An exposed tryptophan on a beta strand marks one edge of this site on an acylphosphatase from an uncultured Agrobacterium species. The rest spans neighbouring loops and helices, and the binder is an antibody Fv. All structures and binding changes here are computed, with nothing measured at the bench.

Target: MIILGSLDTASFLPWINRHAAKLGLRQTIHHADQTRIDLILTGPLELIDAMEMGCSLGPISAWVDDIQRVEAVNESV

Starting Fv: VH: EVQLVQSGAEVKKPGASVKVSCKASGYTNIVYIFYWVRQAPGQGLEWIGEIFSLFGVTNFNEKFKSRATLTVDTSTSTAYLELSSLRSEDTAVYYCARFDQEIYWGQGTLVTVSS VL: DIQMTQSPSSLSASVGDRVTITCKASQNIGSSVAWFQQKPGKAPKGLIRSSRPLESGVPSRFSGSGSGTDFTLTISSLQPEDFATYYCQQAYSEQPTFGQGTKVEIK

Predicted starting complex, target first:
Amino acid sequence: MIILGSLDTASFLPWINRHAAKLGLRQTIHHADQTRIDLILTGPLELIDAMEMGCSLGPISAWVDDIQRVEAVNESV
Amino acid sequence: EVQLVQSGAEVKKPGASVKVSCKASGYTNIVYIFYWVRQAPGQGLEWIGEIFSLFGVTNFNEKFKSRATLTVDTSTSTAYLELSSLRSEDTAVYYCARFDQEIYWGQGTLVTVSS
Amino acid sequence: DIQMTQSPSSLSASVGDRVTITCKASQNIGSSVAWFQQKPGKAPKGLIRSSRPLESGVPSRFSGSGSGTDFTLTISSLQPEDFATYYCQQAYSEQPTFGQGTKVEIK
């Protein structure tokens, strides 16, 4: 999953950690900068869909302009 | 348009609890944040905490974390703030706000704590 | 906690004036500042986060600028409805904080 926008905040990565943990998803962040976050989610597909929906808003301090789902190997059940 | 209506004014004694409701109506996304702020008489704004709609994940101002509880009833589109162990310095107007793409505010709820 | 310090605490201005309110963060917060307007007895109103409007209908005379620690809200031509108290806010960290407010009064 690729998150694009105005992401100049210290709160988005902790936000991802808390929300993925609440859903029981494994997450790995490969890249994060002021405009882009690249992460891999592993777990049930319905929970990945919910996590993506949540990331479309994210923390109040972020402006999320787009989310792109890139298929990763064996992320769903 | 989203409208937020808060519960009415409360008068409490020190040591009591208060529960303020905030009901959203109008068009609404399923993904939103309820944001709680207070303002003591003649003072500035103070953030209390927030709750994320989809997962019920909360985040609190450390000042309130031991005394504050946030919940959302998604079936009624109503958020609740409960503040326990009230003190006189908790006297304030309590505002809810809802953020989904824009921010919408409730009218405020005056909570007075006096002996 | 990240402290937000506003200046001035109050100012007097006339309709049509250019008004500048500043906010200083106790640490670098990037461009992650928001501005709110509040009139007496009313709920706060969202104006701007960074450079984007927080509510529909925010007039274009309101603009925000700055990065790092120093931030500015500018009202390019003050209108009668702009006499209010203004607050900056950071939500860069997981502990959002407000400035103490700036009251804009009629001269």
């Amino acid at each position: 999953m690729i998150i694009l926008g105005s992401l100049d905040t210290a709160s988005f990565l902790p936000w991802i950690n808390r929300h993925a943990a609440k859903l029981g998803l494994r997450q790995t962040i490969h890249h994060a900068d002021q405009t882009r976050i690249d992460l891999i989610l592993t777990g049930p597909l319905e929970l990945i869909d919910a996590m993506e929906m949540g990331c479309s808003l994210g923390p109040i301090s972020a402006w999320v302009d787009d989310i792109q789902r890139v298929e990763a190997v064996n992320e769903s059940v | 348009e989203v409208q937020l209506v808060q519960s009415g004014a409360e008068v409490k004694k020190p040591g009591a609890s208060v529960k303020v409701s905030c009901k959203a109506s109008g068009y609404t996304n399923i993904v939103y944040i309820f944001y709680w702020v207070r303002q003591a008489p003649g003072q500035g704004l103070e953030w209390i905490g927030e709750i994320f709609s989809l997962f019920g994940v909360t985040n609190f101002n450390e000042k309130f974390k031991s005394r504050a509880t946030l919940t959302v009833d998604t079936s009624t589109s109503t958020a609740y703030l409960e503040l326990s162990s009230l003190r006189s310095e908790d006297t304030a107007v309590y505002y809810c706000a809802r953020f989904d793409q824009e921010i919408y505010w409730g009218q405020g709820t005056l909570v007075t704590v006096s002996s | 906690d990240i402290q937000m310090t506003q200046s001035p605490s109050s100012l007097s201005a006339s309709v049509g004036d250019r008004v500048t309110i500043t906010c200083k963060a106790s640490q670098n917060i990037g461009s992650s500042v928001a501005w709110f307007q509040q009139k007496p007895g009313k709920a706060p109103k969202g104006l701007i986060r960074s450079s984007r409007p927080l509510e529909s209908g925010v007039p274009s005379r309101f603009s925000g600028s700055g990065s790092g620690t120093d931030f500015t809200l500018t009202i390019s031509s003050l209108q009668p409805e702009d006499f209010a108290t203004y607050y900056c806010q950071q939500a860069y960290s997981e502990q959002p904080t407000f400035g103490q407010g700036t009251k804009v009064e009629i001269k």

Numbering runs sequentially along each chain, and antibody residues are marked heavy-chain or light-chain. The starting Fv is the current lead until something beats it.

Editing light-chain Arg52 to Phe and Tyr92 to Leu is predicted to be very harmful. The arginine, in CDR-L2, hydrogen-bonds to target Ser6, lies against Trp63 and forms a salt bridge with Asp65. The tyrosine, in CDR-L3, covers target Asp8, Thr9 and Ala10. The variant has no reliable pose, and the blame can't be divided.

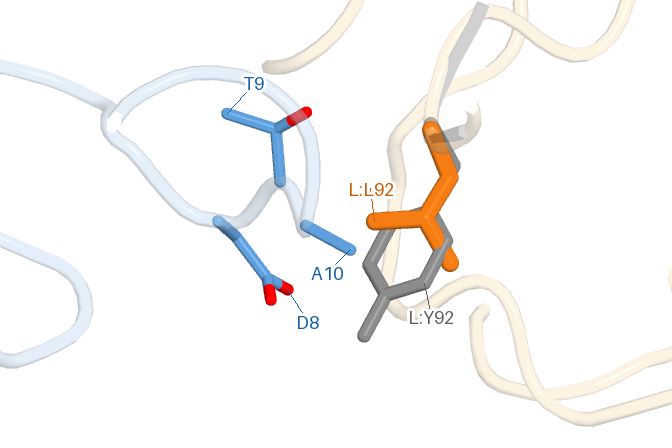
Light-chain Tyr92 to Leu, overlaid on the earlier pose near target Asp8, Thr9 and Ala10, with the old side chain gray, the new one orange and target residues blue. Here and below, any dashes link polar atoms that lie close in one sampled model; the description keeps to bonds found in a majority of the models.

On its own, light-chain Tyr92 to Leu is predicted to be harmful. Leucine touches target Ala10 and Ser11 but loses the packing on Asp8 and Thr9, along with the backbone hydrogen bonds to Thr9, Ala10 and Ser11. A flat ring may seat the two backbones together better than a branched side chain does.

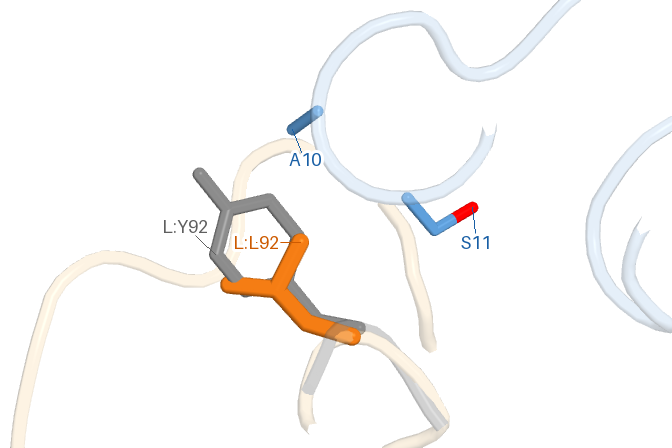
Light-chain Tyr92 to Leu by target Ala10 and Ser11, with the old binder overlaid on the new pose.

Heavy-chain Phe55 to Tyr with light-chain Ala91 to Tyr also comes out as harmful in the prediction. The CDR-H2 tyrosine adds a hydrogen bond to target His19 but leaves Ala50. In CDR-L3, the new ring rests on target Ile60 and Ser61, replacing alanine's backbone hydrogen bond to Ser61. Neighbouring light-chain Tyr92 lets go of target Thr9, so the extra bulk may be displacing the loop.

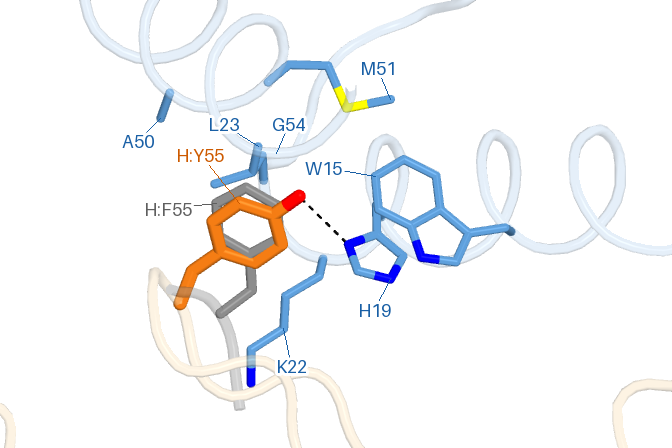
Heavy-chain Phe55 to Tyr among target residues including His19, Leu23 and Ala50.

The next design, heavy-chain Phe99 to Asn plus light-chain Glu94 to Thr, is predicted to be severely harmful. It removes a CDR-H3 ring from target Leu57 and Ile60, and a CDR-L3 salt bridge from target Arg18. Either loss could matter, and no dependable pose emerges to tell them apart.

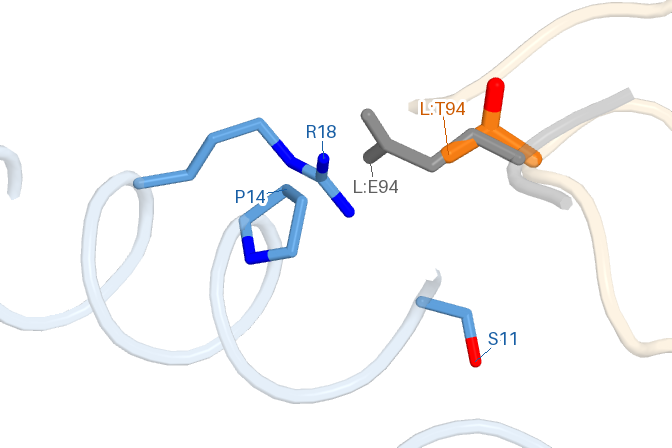
Light-chain Glu94 to Thr beside target Ser11, Pro14 and Arg18.

Heavy-chain Val57 to Lys is predicted to be very harmful by itself. This CDR-H2 valine sits against target His19 and Lys22, with Arg18 nearby. Repulsion from that basic patch is a reasonable inference, though the variant's pose is too uncertain to confirm it.

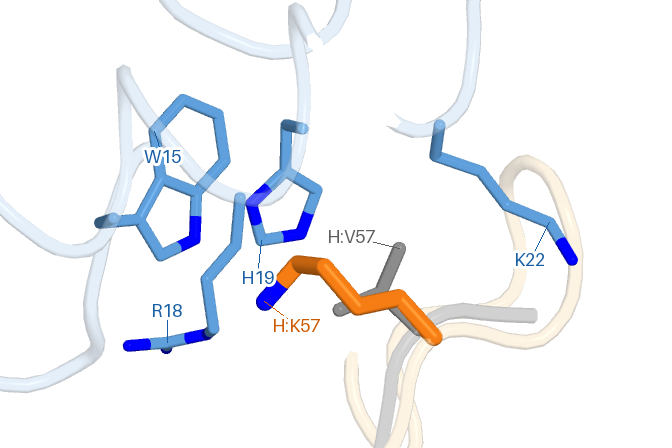
Heavy-chain Val57 to Lys, overlaid on the earlier pose near target Arg18, His19 and Lys22.

Combining heavy-chain Val57 to Leu with light-chain Arg52 to Ile is likewise predicted to be strongly harmful. Leucine keeps the valine's hydrophobic character, whereas isoleucine cannot supply arginine's polar bonds to target Ser6 and Asp65. That makes the light-chain edit the likelier cause, but there is no trustworthy pose to check.

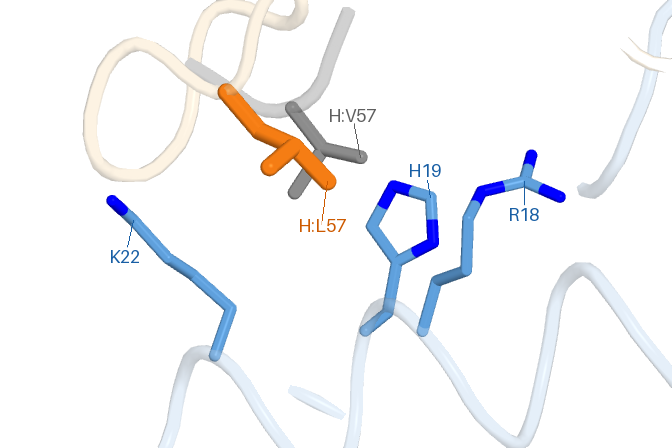
Heavy-chain Val57 to Leu next to target Arg18, His19 and Lys22.

Light-chain Arg49 to Ile is predicted to be harmless, though no improvement. This framework arginine hydrogen-bonds to the backbone of target Ile60 and leans on Ser61 and Trp63, while isoleucine makes no lasting contact. Those interactions seem dispensable here, perhaps offset by heavy-chain Asn59 now reaching target Arg18.

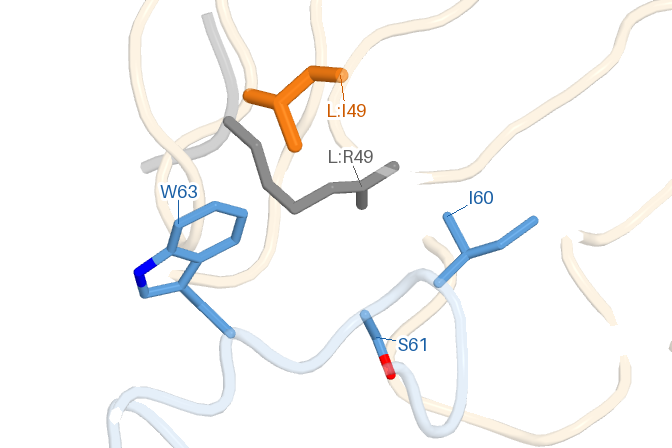
Light-chain Arg49 to Ile near target Ile60, Ser61 and Trp63.

With light-chain Arg52 to Thr, the predicted effect is harmful, and the pose is again unreliable. Threonine is polar but short and uncharged, so it probably cannot span target Ser6, Trp63 and Asp65. This edit isolates the arginine and supports its role in the earlier paired losses.

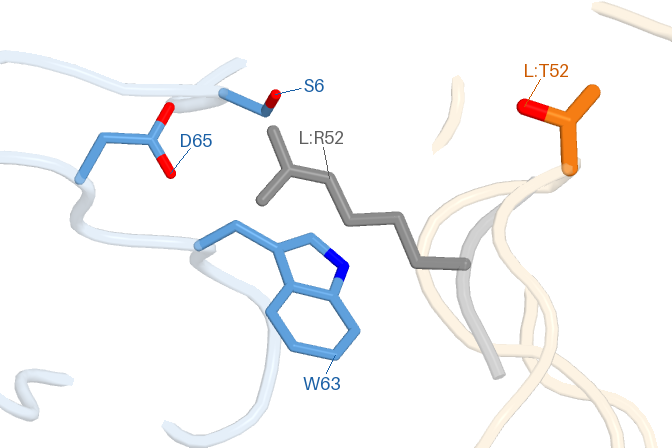
Light-chain Arg52 to Thr, overlaid on the earlier pose by target Ser6, Trp63 and Asp65.

Heavy-chain Phe55 to Tyr alongside light-chain Tyr92 to Phe is predicted to be harmless, roughly matching the current lead. The new tyrosine bonds to target His19 and keeps Ala50 this time. Phenylalanine loses the packing on target Asp8 but preserves the backbone hydrogen bonds that leucine gave up, suggesting the ring matters more than its hydroxyl.

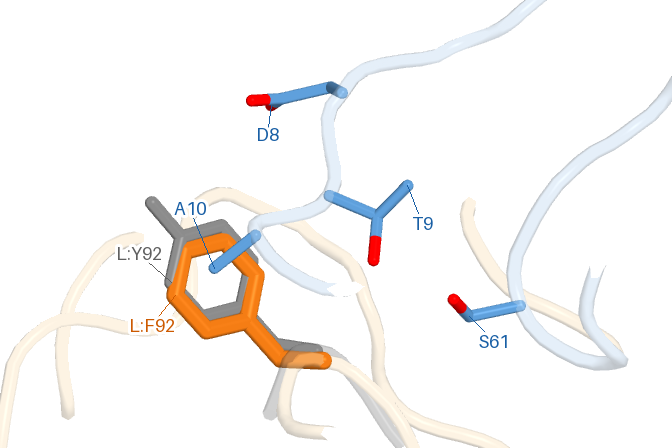
Light-chain Tyr92 to Phe with target Asp8, Thr9, Ala10 and Ser61.

Light-chain Ser32 to Gly makes a harmless, essentially neutral difference in the prediction. The CDR-L1 serine only grazes target Asp8 and Ser61, and glycine still brushes Asp8, so there seems little to lose. The starting Fv remains the current lead.

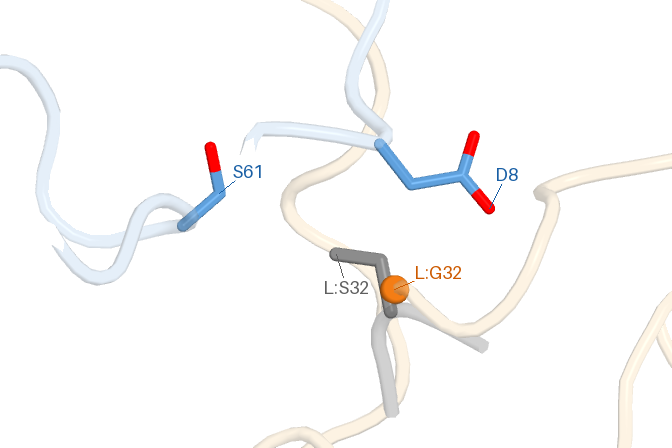
Light-chain Ser32 to Gly near target Asp8 and Ser61.

Pairing heavy-chain Phe55 to Tyr with heavy-chain Gln101 to Arg is predicted to be helpful, and both edits enter the current lead. Tyrosine retains the packing on target His19, Leu23 and Ala50 and adds its hydrogen bond to His19. Nearby, heavy-chain Leu54 reaches target Ala50, while heavy-chain Val57 and Thr58 engage target Arg18. The CDR-H3 arginine, like the glutamine before it, hardly meets target Trp63, so contacts don't explain its role. Neither edit is tested alone.

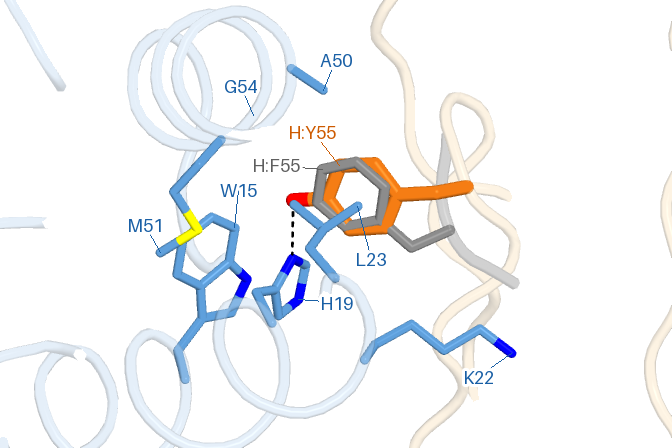
Heavy-chain Phe55 to Tyr with target His19, Leu23, Ala50 and their neighbours.

On this background, heavy-chain Val57 to Leu is predicted to be harmless but no better, and is not kept. Leucine covers target Arg18, His19 and Lys22 just as valine does. Heavy-chain Tyr55 picks up target Lys22, while heavy-chain Thr58 loses its backbone hydrogen bond to target Arg18, apparently an even trade.

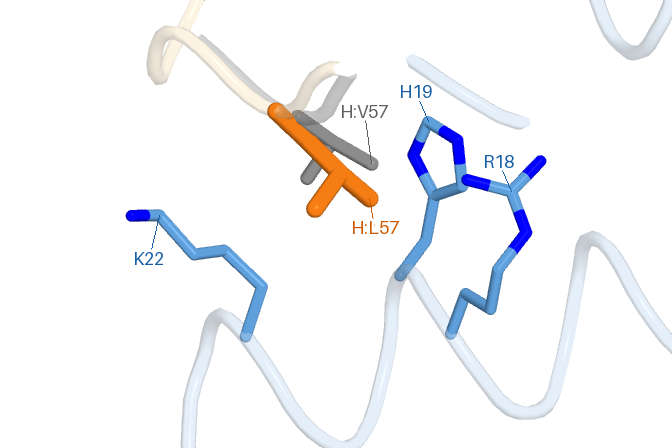
Heavy-chain Val57 to Leu against target Arg18, His19 and Lys22.

Heavy-chain Phe99 to Arg is predicted to be helpful and joins the current lead. Arginine still packs on target Ile60 and adds a hydrogen bond to the backbone of Gly58. Light-chain Arg49 also forms bonds to the backbone of target Ile60 and Ala62, although heavy-chain Ile30 leaves target Met53. A long aliphatic stem with a polar tip seems to suit this loop, and the shorter asparagine tried earlier may lack the reach.

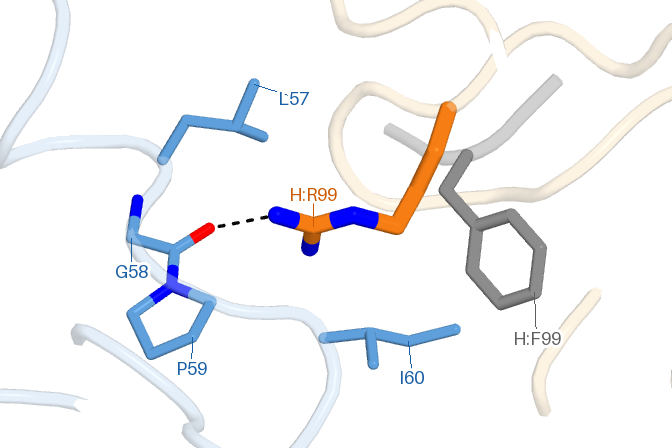
Heavy-chain Phe99 to Arg beside target Leu57, Gly58, Pro59 and Ile60.

Heavy-chain Val57 to Leu together with light-chain Leu54 to Phe is predicted to be helpful, and both are carried forward. The heavy-chain leucine keeps valine's partners. In CDR-L2, phenylalanine reaches target Ile60, where leucine had no stable contact, and light-chain Ser50 gains a hydrogen bond to the backbone of target Ser61. The ring is the likelier contributor, since the heavy-chain edit was neutral alone, albeit on an earlier lead.

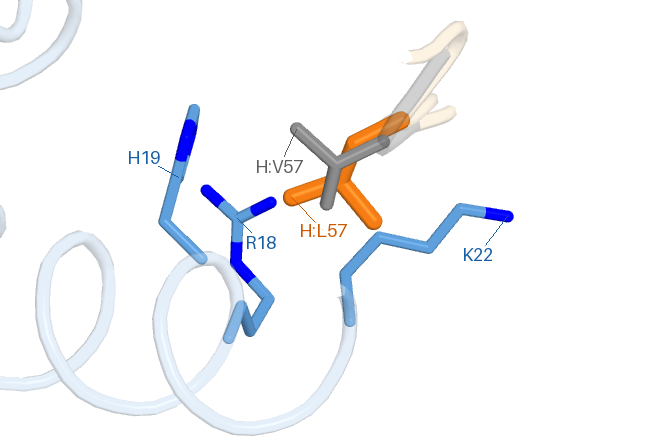
Heavy-chain Val57 to Leu alongside target Arg18, His19 and Lys22.

Changing light-chain Val33 to Leu and Tyr92 to Leu is predicted to be harmful. Neither side chain at light-chain position 33 holds any contact with the target. Leucine at light-chain 92 again gives up the backbone bonds to target Thr9, Ala10 and Ser11, and CDR-L1 rearranges its hydrogen bonds to target Asp8.

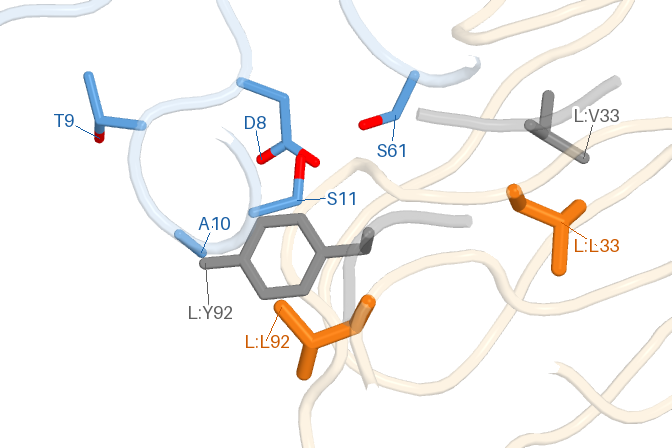
Light-chain Tyr92 to Leu and Val33 to Leu, with target Asp8 through Ser11 and Ser61.

Applied alone to the current lead, light-chain Tyr92 to Leu is still predicted to be harmful. The same contacts disappear, so this edit appears sufficient to explain the preceding result. Gains elsewhere have not made the ring expendable.

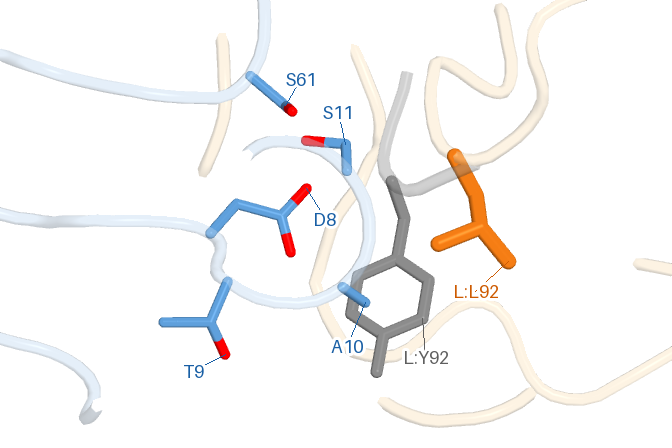
Light-chain Tyr92 to Leu near target Asp8, Thr9, Ala10, Ser11 and Ser61.

The best design carries heavy-chain Phe55 to Tyr, Val57 to Leu, Phe99 to Arg and Gln101 to Arg, plus light-chain Leu54 to Phe. Its predicted binding is far better than the starting Fv's, with moderate confidence in the modelled interface.

Final Fv: VH: EVQLVQSGAEVKKPGASVKVSCKASGYTNIVYIFYWVRQAPGQGLEWIGEIFSLYGLTNFNEKFKSRATLTVDTSTSTAYLELSSLRSEDTAVYYCARRDREIYWGQGTLVTVSS VL: DIQMTQSPSSLSASVGDRVTITCKASQNIGSSVAWFQQKPGKAPKGLIRSSRPFESGVPSRFSGSGSGTDFTLTISSLQPEDFATYYCQQAYSEQPTFGQGTKVEIK

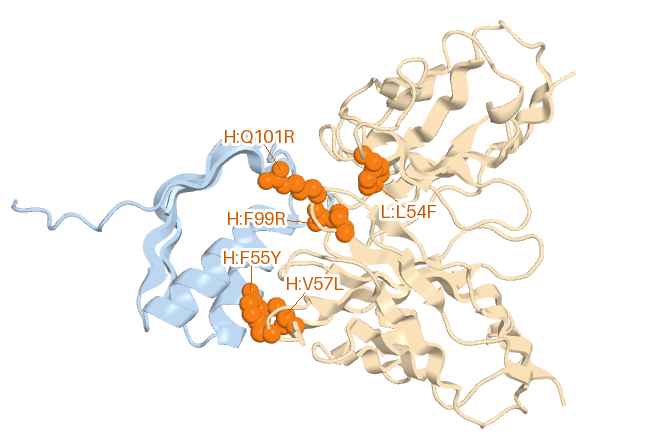
The final complex, with the target pale blue, the binder pale orange and the changed side chains as orange spheres.

The predictions favor an aromatic ring at light-chain 92 against the target's Asp8 to Ser11 stretch, and arginine at light-chain 52 across target Ser6, Trp63 and Asp65. Around target Gly58 and Ile60, they favor arginine at heavy-chain 99 and probably phenylalanine at light-chain 54. The target helix bearing His19 suits an aromatic at heavy-chain 55, possibly best as tyrosine, and valine or leucine at heavy-chain 57.

They argue against lysine at heavy-chain 57, leucine at light-chain 92 and uncharged replacements at light-chain 52. On weaker evidence from paired edits, they also favor keeping light-chain Ala91 small and light-chain Glu94 acidic opposite target Arg18.